Q: The target is a DinB superfamily protein from a Chloroflexota bacterium.

Target sequence: MSGPDQDERDRVRSYLLSQAEKYGWLELWPRIVEGRLAFLEAIRGVGEPQGDFRPDEGAWTIREIAHHVLLGSRAVAVTIERLGVGEPADQVHWADPAHAPAVESLAELRHEILADSVAFSNLATRFPDNVSLEPTAPHDMFGQLHCRGWFMFQRVHDQDHARQVQAIKDAPGYPA

Starting minibinder: MTNEEKIKELKKLAKKLVKSMKDFANEDDEDLNEELKEETLEVYEKMYKGIMSLIKKYKKKLKK

Predicted starting complex, target first:
Amino acid sequence: MSGPDQDERDRVRSYLLSQAEKYGWLELWPRIVEGRLAFLEAIRGVGEPQGDFRPDEGAWTIREIAHHVLLGSRAVAVTIERLGVGEPADQVHWADPAHAPAVESLAELRHEILADSVAFSNLATRFPDNVSLEPTAPHDMFGQLHCRGWFMFQRVHDQDHARQVQAIKDAPGYPA
Amino acid sequence: MTNEEKIKELKKLAKKLVKSMKDFANEDDEDLNEELKEETLEVYEKMYKGIMSLIKKYKKKLKK
């Protein structure tokens, strides 16, 4: 099915910007970590064979989703750093299993995703709360986001993919 | 947010982190070797220390 419609995209954009403008970095930080823990909970107990289950032709596996989440988080962090120091940033190139296949085991990816949470959290103390929000970078669904908008986006991304993982676990044929 | 509200949220997060860590430590996962398990638990502990450090910082602000 197609992605979110325009009304949903507008609601997400409004949420990201309102939260990022109302709250400082360290006030948002616990919500970012909570989102990551939700993703990690979704993949908890998923074995390697289950991680390679493909529910439909063209759909992602849990291992592929985990790889995408890891690489996406790193790309978001780079974008935040550039915008926070006043530099423009290019559109994020999201990992796609066809072009960036996962070679790590799901267990290795789980560890790296948790470790990435520490690296990503360092952004919460990298910039003052009054950092300039004028520099932006484009998100293909949510438009131009400033550095703290991208920071808040990380929670949305992790939560969305946690739901995607759960849908796979509920799909017909998922190996118990 | 007030410093009291910040502390409350951080304590809630700390409980979730500890639960996640305990669940991970108790997993019987044949794909997870002991070295990777220990490295992952060290990351959990580092995150926990960060949360507790921030709670301590906000508690000092309440004493002013």

A: All structures and effects on binding discussed here are computed predictions, not measurements.

Q: What does p.Met1Leu do in the first round?

A: The binder's Met1 rests against the target's Tyr23 and Glu27, with a backbone hydrogen bond to the latter. Predicted binding is essentially unchanged, so the starting design stays. Leucine keeps those contacts, probably because it is similarly sized and nonpolar.

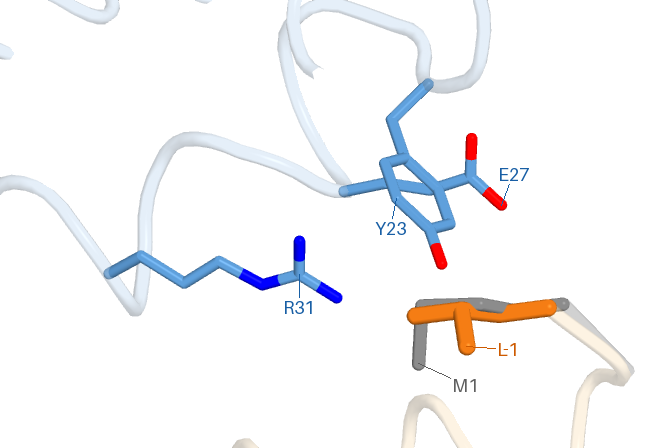
The p.Met1Leu site, with the old side chain gray, the new one orange, and target Tyr23, Glu27 and Arg31 blue. The close-ups each come from a single predicted structure, whose polar contacts are dashed; the discussion ignores those that don't recur across predictions.

Q: What about p.Lys6Glu, in the first helix?

A: Lys6 lies against target Glu27. The mutation is predicted to impair binding severely. It puts two negative charges together, and their repulsion may explain why binder Met1 also loses its contacts.

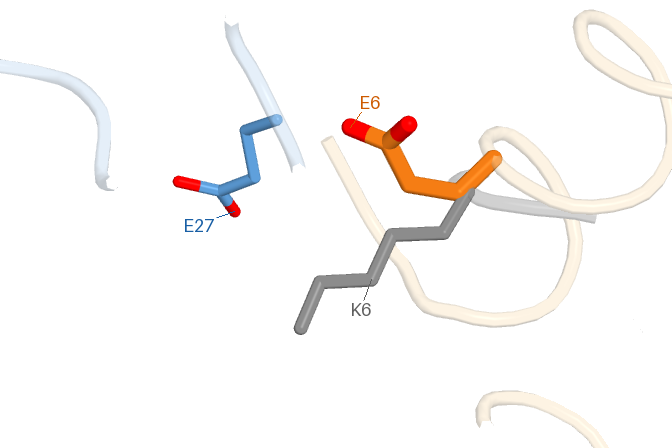
The p.Lys6Glu mutation beside target Glu27.

Q: And p.Leu10Gln, one turn along?

A: Leu10 touches target Trp29 and Pro30. Modelled binding hardly moves, and the mutation is not kept. Glutamine loses Pro30 but still meets Trp29, which binder Leu13 now reaches too, perhaps compensating.

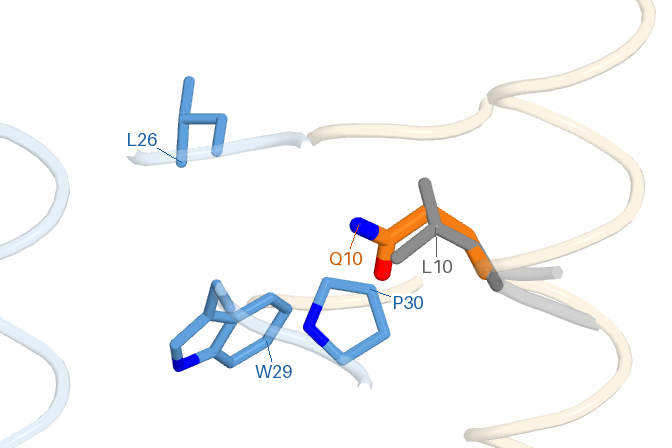
The p.Leu10Gln mutation with target Leu26, Trp29 and Pro30.

Q: How does p.Met1Arg fare?

A: Replacing the methionine on target Tyr23 and Glu27 this way is predicted to impair binding. Arginine loses both contacts and sits near the target's positive Arg31. Since leucine is tolerated, the site seems to prefer a nonpolar side chain.

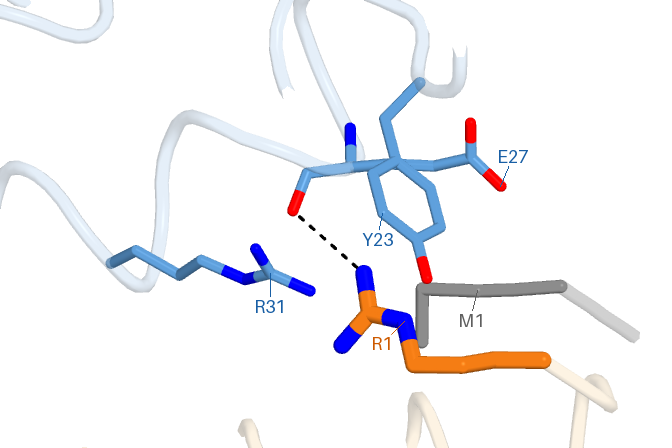
The p.Met1Arg mutation with target Tyr23, Glu27 and Arg31.

Q: What happens with p.Asp31Phe, in the loop between the binder's helices?

A: Asp31 presses against target Glu48, acid against acid. The mutation is predicted to improve binding, giving a new best design so far. Phenylalanine also lies against Glu48, probably relieving repulsion while offering a broad surface to that residue's carbon chain.

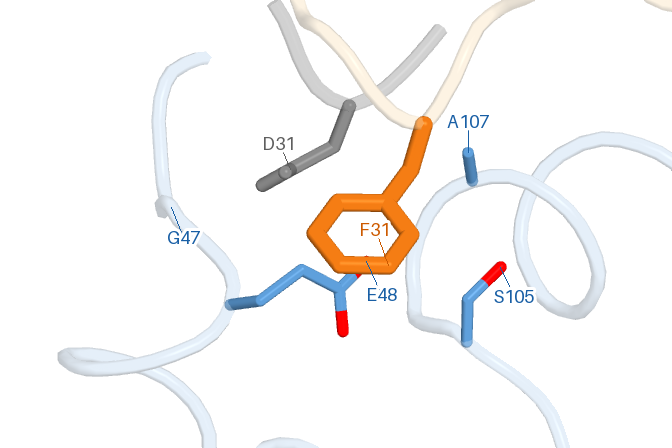
The p.Asp31Phe mutation with target Gly47, Glu48, Ser105 and Ala107.

Q: With Phe31 carried forward, what does p.Tyr44Gln do?

A: Tyr44, in the second helix, contacts target Leu114. The change is predicted to impair binding greatly. The variant cannot be placed reliably on the target, so its contacts are unknown, but the ring may supply packing that glutamine cannot.

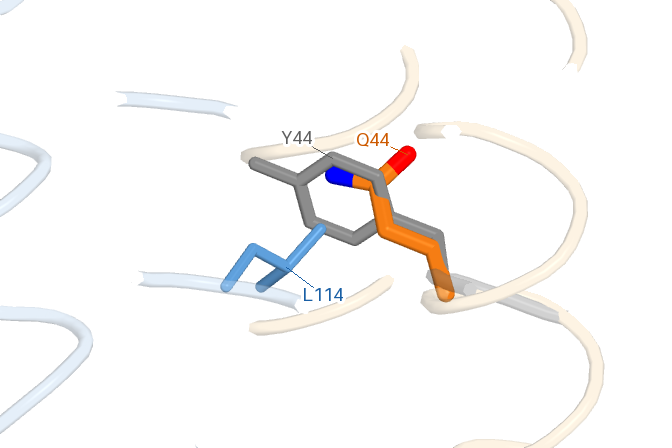
The p.Tyr44Gln variant laid onto the earlier design's pose, beside target Leu114.

Q: And p.Leu36Lys?

A: Leu36 nestles against target Ala107, Glu108 and His111. Lysine there is predicted to impair binding sharply. It leaves that patch for a salt bridge with target Glu112, which apparently cannot repay the lost nonpolar packing.

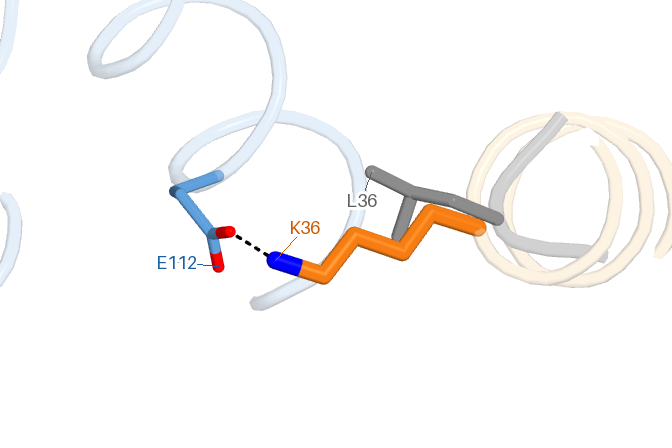
The p.Leu36Lys mutation near target Glu112, with the old binder laid onto the new pose.

Q: What comes of combining p.Asp29Asn + p.Leu36Arg + p.Ile51Val?

A: Asp29 lies near target Glu48, Leu36 on the patch just described, and Ile51 on target Trp29. Together the mutations are predicted to impair binding heavily. Asn29 has no stable partner, Arg36 touches and hydrogen-bonds to target His111, and Val51 keeps Trp29, while binder Met1 detaches. Losing Leu36 is a plausible cause, given the lysine result, but this round does not isolate it.

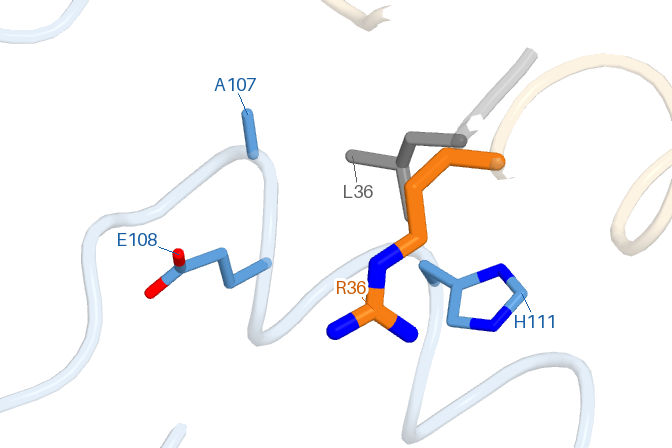
The p.Leu36Arg mutation with target Ala107, Glu108 and His111.

Q: How about p.Glu39Asn?

A: Glu39 only grazes target His111. The prediction is about level, so the best design so far stands. Asparagine makes the same glancing contact, suggesting that this position contributes little.

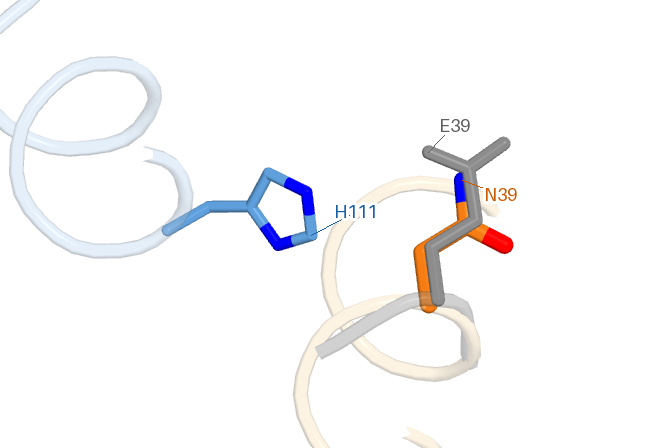
The p.Glu39Asn mutation beside target His111.

Q: What does p.Leu13Ile + p.Lys16Arg + p.Asp23Thr do?

A: Leu13 touches target Pro30, Val33 and Glu34, and Lys16 forms a salt bridge with that same Glu34. Asp23 pairs with target Arg44, close to target Glu41. This set is predicted to impair binding. Ile13 keeps its partners, Arg16 adds target Leu37 and a bridge to Glu41, and Thr23 touches Arg44 without the charge pairing. That loss may matter, as may placing two beta-branched residues, which helices tend to disfavor, in one helix.

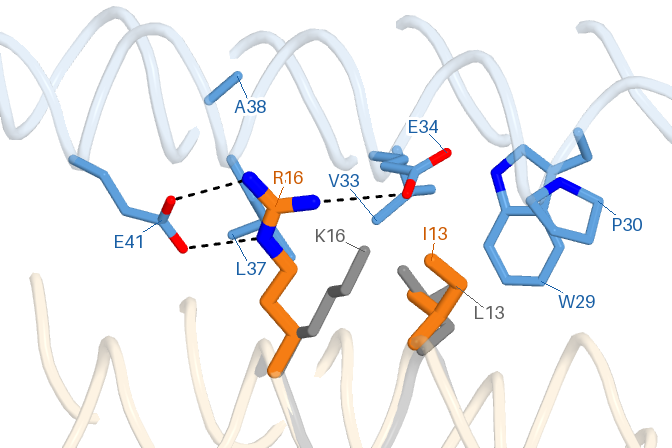
The p.Leu13Ile + p.Lys16Arg mutations with target residues including Pro30, Val33, Glu34, Leu37 and Glu41.

Q: And p.Leu10Met + p.Asp29Glu + p.Thr40Ala?

A: Leu10 rests on target Trp29, Asp29 is near target Glu48, and Thr40 hydrogen-bonds to target His111. The combination is predicted to impair binding strongly. Met10 meets target Pro30 instead, Glu29 finds no lasting contact, and Ala40 just brushes target Leu114. Binder Met1 also lets go. Thinner contact at several sites may be responsible.

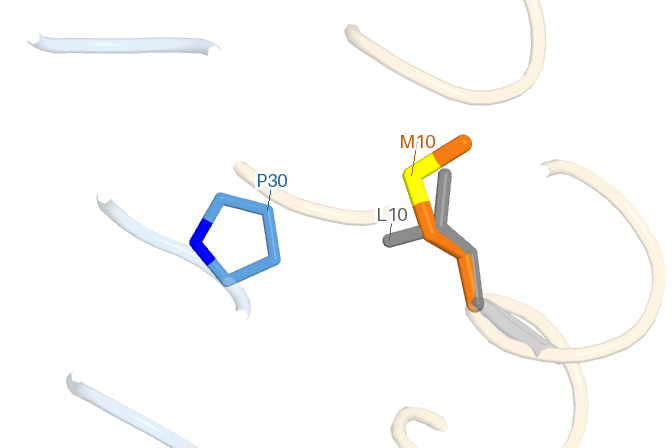
The p.Leu10Met mutation near target Pro30, with the old binder laid onto the new pose.

Q: What follows from p.Leu17Val + p.Leu36Gly + p.Leu54Val?

A: Leu17 contacts target Leu37, Leu36 the patch around target His111, and Leu54 target Leu26 and Trp29. These mutations are predicted to impair binding by a wide margin. Val17 keeps its partner, but Gly36 holds nothing, Val54 retains only Trp29, and binder Met1 detaches. Shorter side chains probably cover less surface, and glycine may loosen the helix.

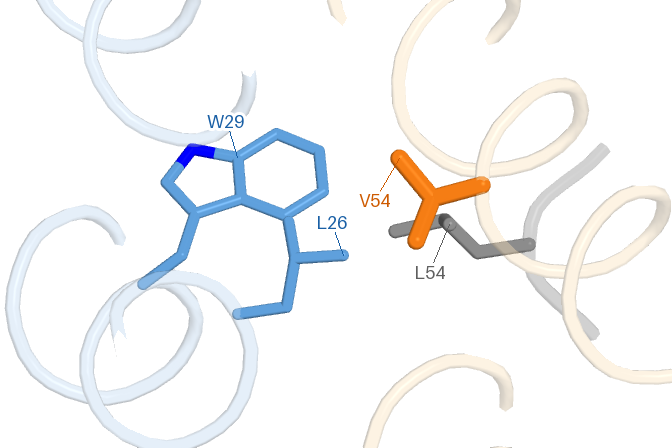
The p.Leu54Val mutation with target Leu26 and Trp29.

Q: Back in the loop, what about p.Phe31Val?

A: Phe31 leans on target Glu48. Valine is predicted to impair binding, so phenylalanine stays. Val31 merely skims target Gly45, Val46, Ala107 and Arg110, suggesting that the ring's size matters as well as its lack of charge.

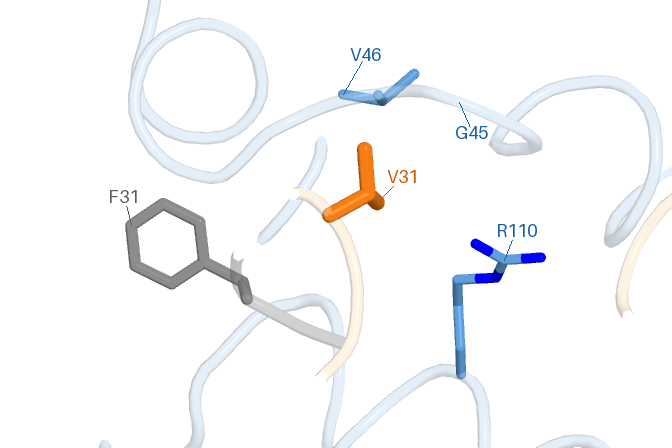
The p.Phe31Val mutation near target Gly45, Val46 and Arg110, with the old binder laid onto the new pose.

Q: And p.Asn3Tyr?

A: Asn3 has no consistent contact with the target. Expected binding stays much the same, and the mutation is left behind. Tyrosine finds no partner either, likely because the position lies outside the interface.

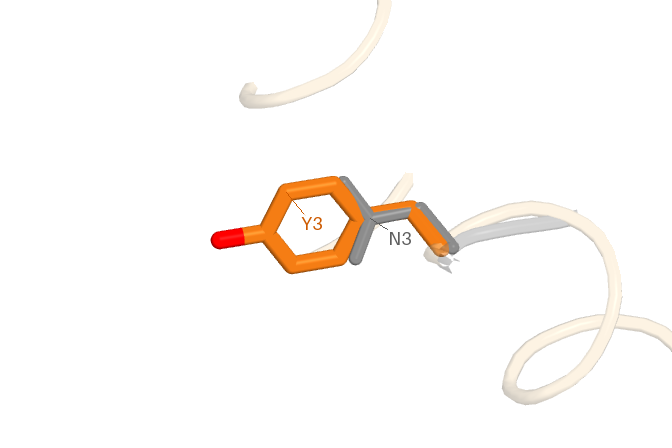
The p.Asn3Tyr mutation, with no target residue near enough to draw.

Q: How does p.Thr40Met + p.Met47Leu + p.Ile51Ala fare?

A: Thr40 hydrogen-bonds to target His111, Met47 touches target Leu114 and Val118, and Ile51 sits on target Trp29. The trio is predicted to improve binding and joins Phe31 in the best design so far. Met40 spreads across target Arg110, His111 and Leu114, Leu47 meets target Val33, Ser117 and Val118, and Ala51 retains Trp29. Elsewhere, binder Glu9 gains a salt bridge to target Arg31, and binder Ser20 a hydrogen bond to target Glu41. Broader packing may outweigh threonine's lost hydrogen bond, though no single mutation can be credited.

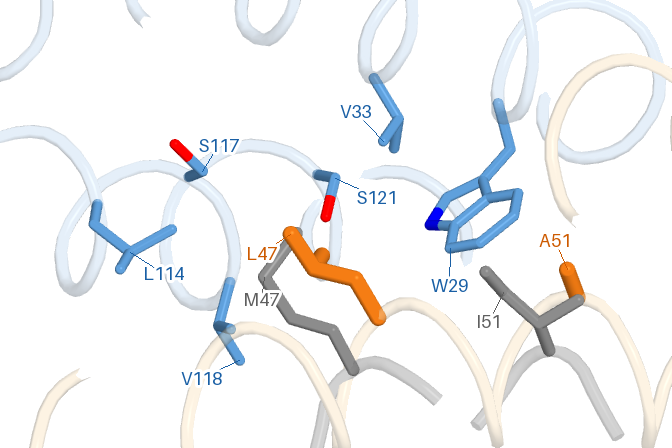
The p.Met47Leu + p.Ile51Ala mutations with target Trp29, Val33, Leu114, Ser117, Val118 and Ser121.

Q: From there, what does p.Ser20Ala + p.Asp23Lys + p.Met40Asn do?

A: Ser20 bonds to target Glu41, Asp23 pairs with target Arg44, and Met40 covers target Arg110, His111 and Leu114. The set is predicted to impair binding severely. The binder shifts and its Met1 comes away. Ala20 touches target Leu37, Lys23 brings positive charge beside Arg44, and Asn40 hydrogen-bonds to His111 and touches Leu114. Repulsion and reduced packing could both contribute.

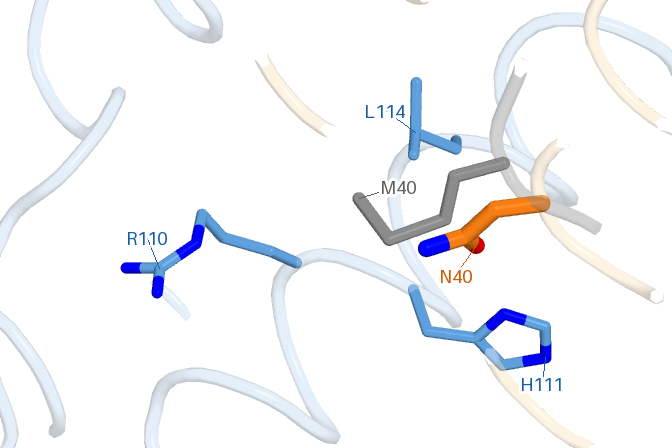
The p.Met40Asn mutation with target Arg110, His111 and Leu114.

Q: Which design is best overall?

A: The one carrying p.Asp31Phe + p.Thr40Met + p.Met47Leu + p.Ile51Ala. It is predicted to bind better than the starting design, with a confidently modelled interface.

Its sequence: MTNEEKIKELKKLAKKLVKSMKDFANEDDEFLNEELKEEMLEVYEKLYKGAMSLIKKYKKKLKK

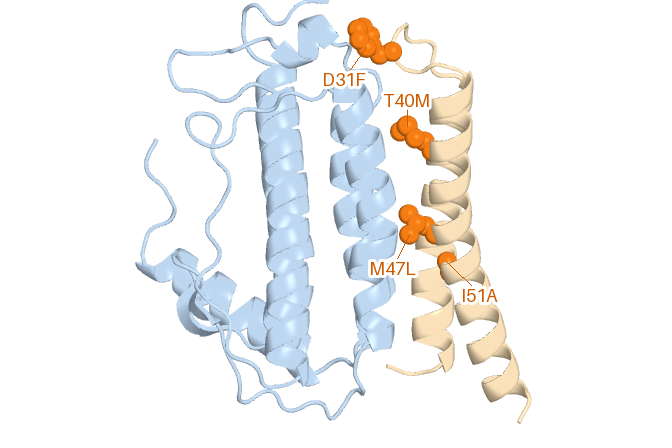
The whole final complex, with the target pale blue, the binder pale orange, and side chains that differ from the start as orange spheres.

Q: What does this target want from a binder?

A: The predictions favor nonpolar packing along the binder's second helix: Leu36 against target His111 and the aromatic Tyr44 against target Leu114, each supported by a single mutation. Met40, Leu47 and Ala51 are favored as a group, covering the target from Arg110 across to Trp29. At binder position 31, a large aromatic ring beside target Glu48 is preferred to aspartate or valine.

At the binder's N-terminal end, they favor methionine or leucine at position 1 and lysine at position 6, next to target Glu27. The salt bridges from binder Lys16 and Asp23 to target Glu34 and Arg44 look worth keeping, although those positions change only in combinations. Binder positions 3, 10 and 39 each tolerate the single mutation tried.

The predictions argue against placing an acid beside target Glu27 or a base beside target Arg31, and against trading the packing of binder Leu36 or Tyr44 for charged or smaller polar side chains, even when a new salt bridge forms.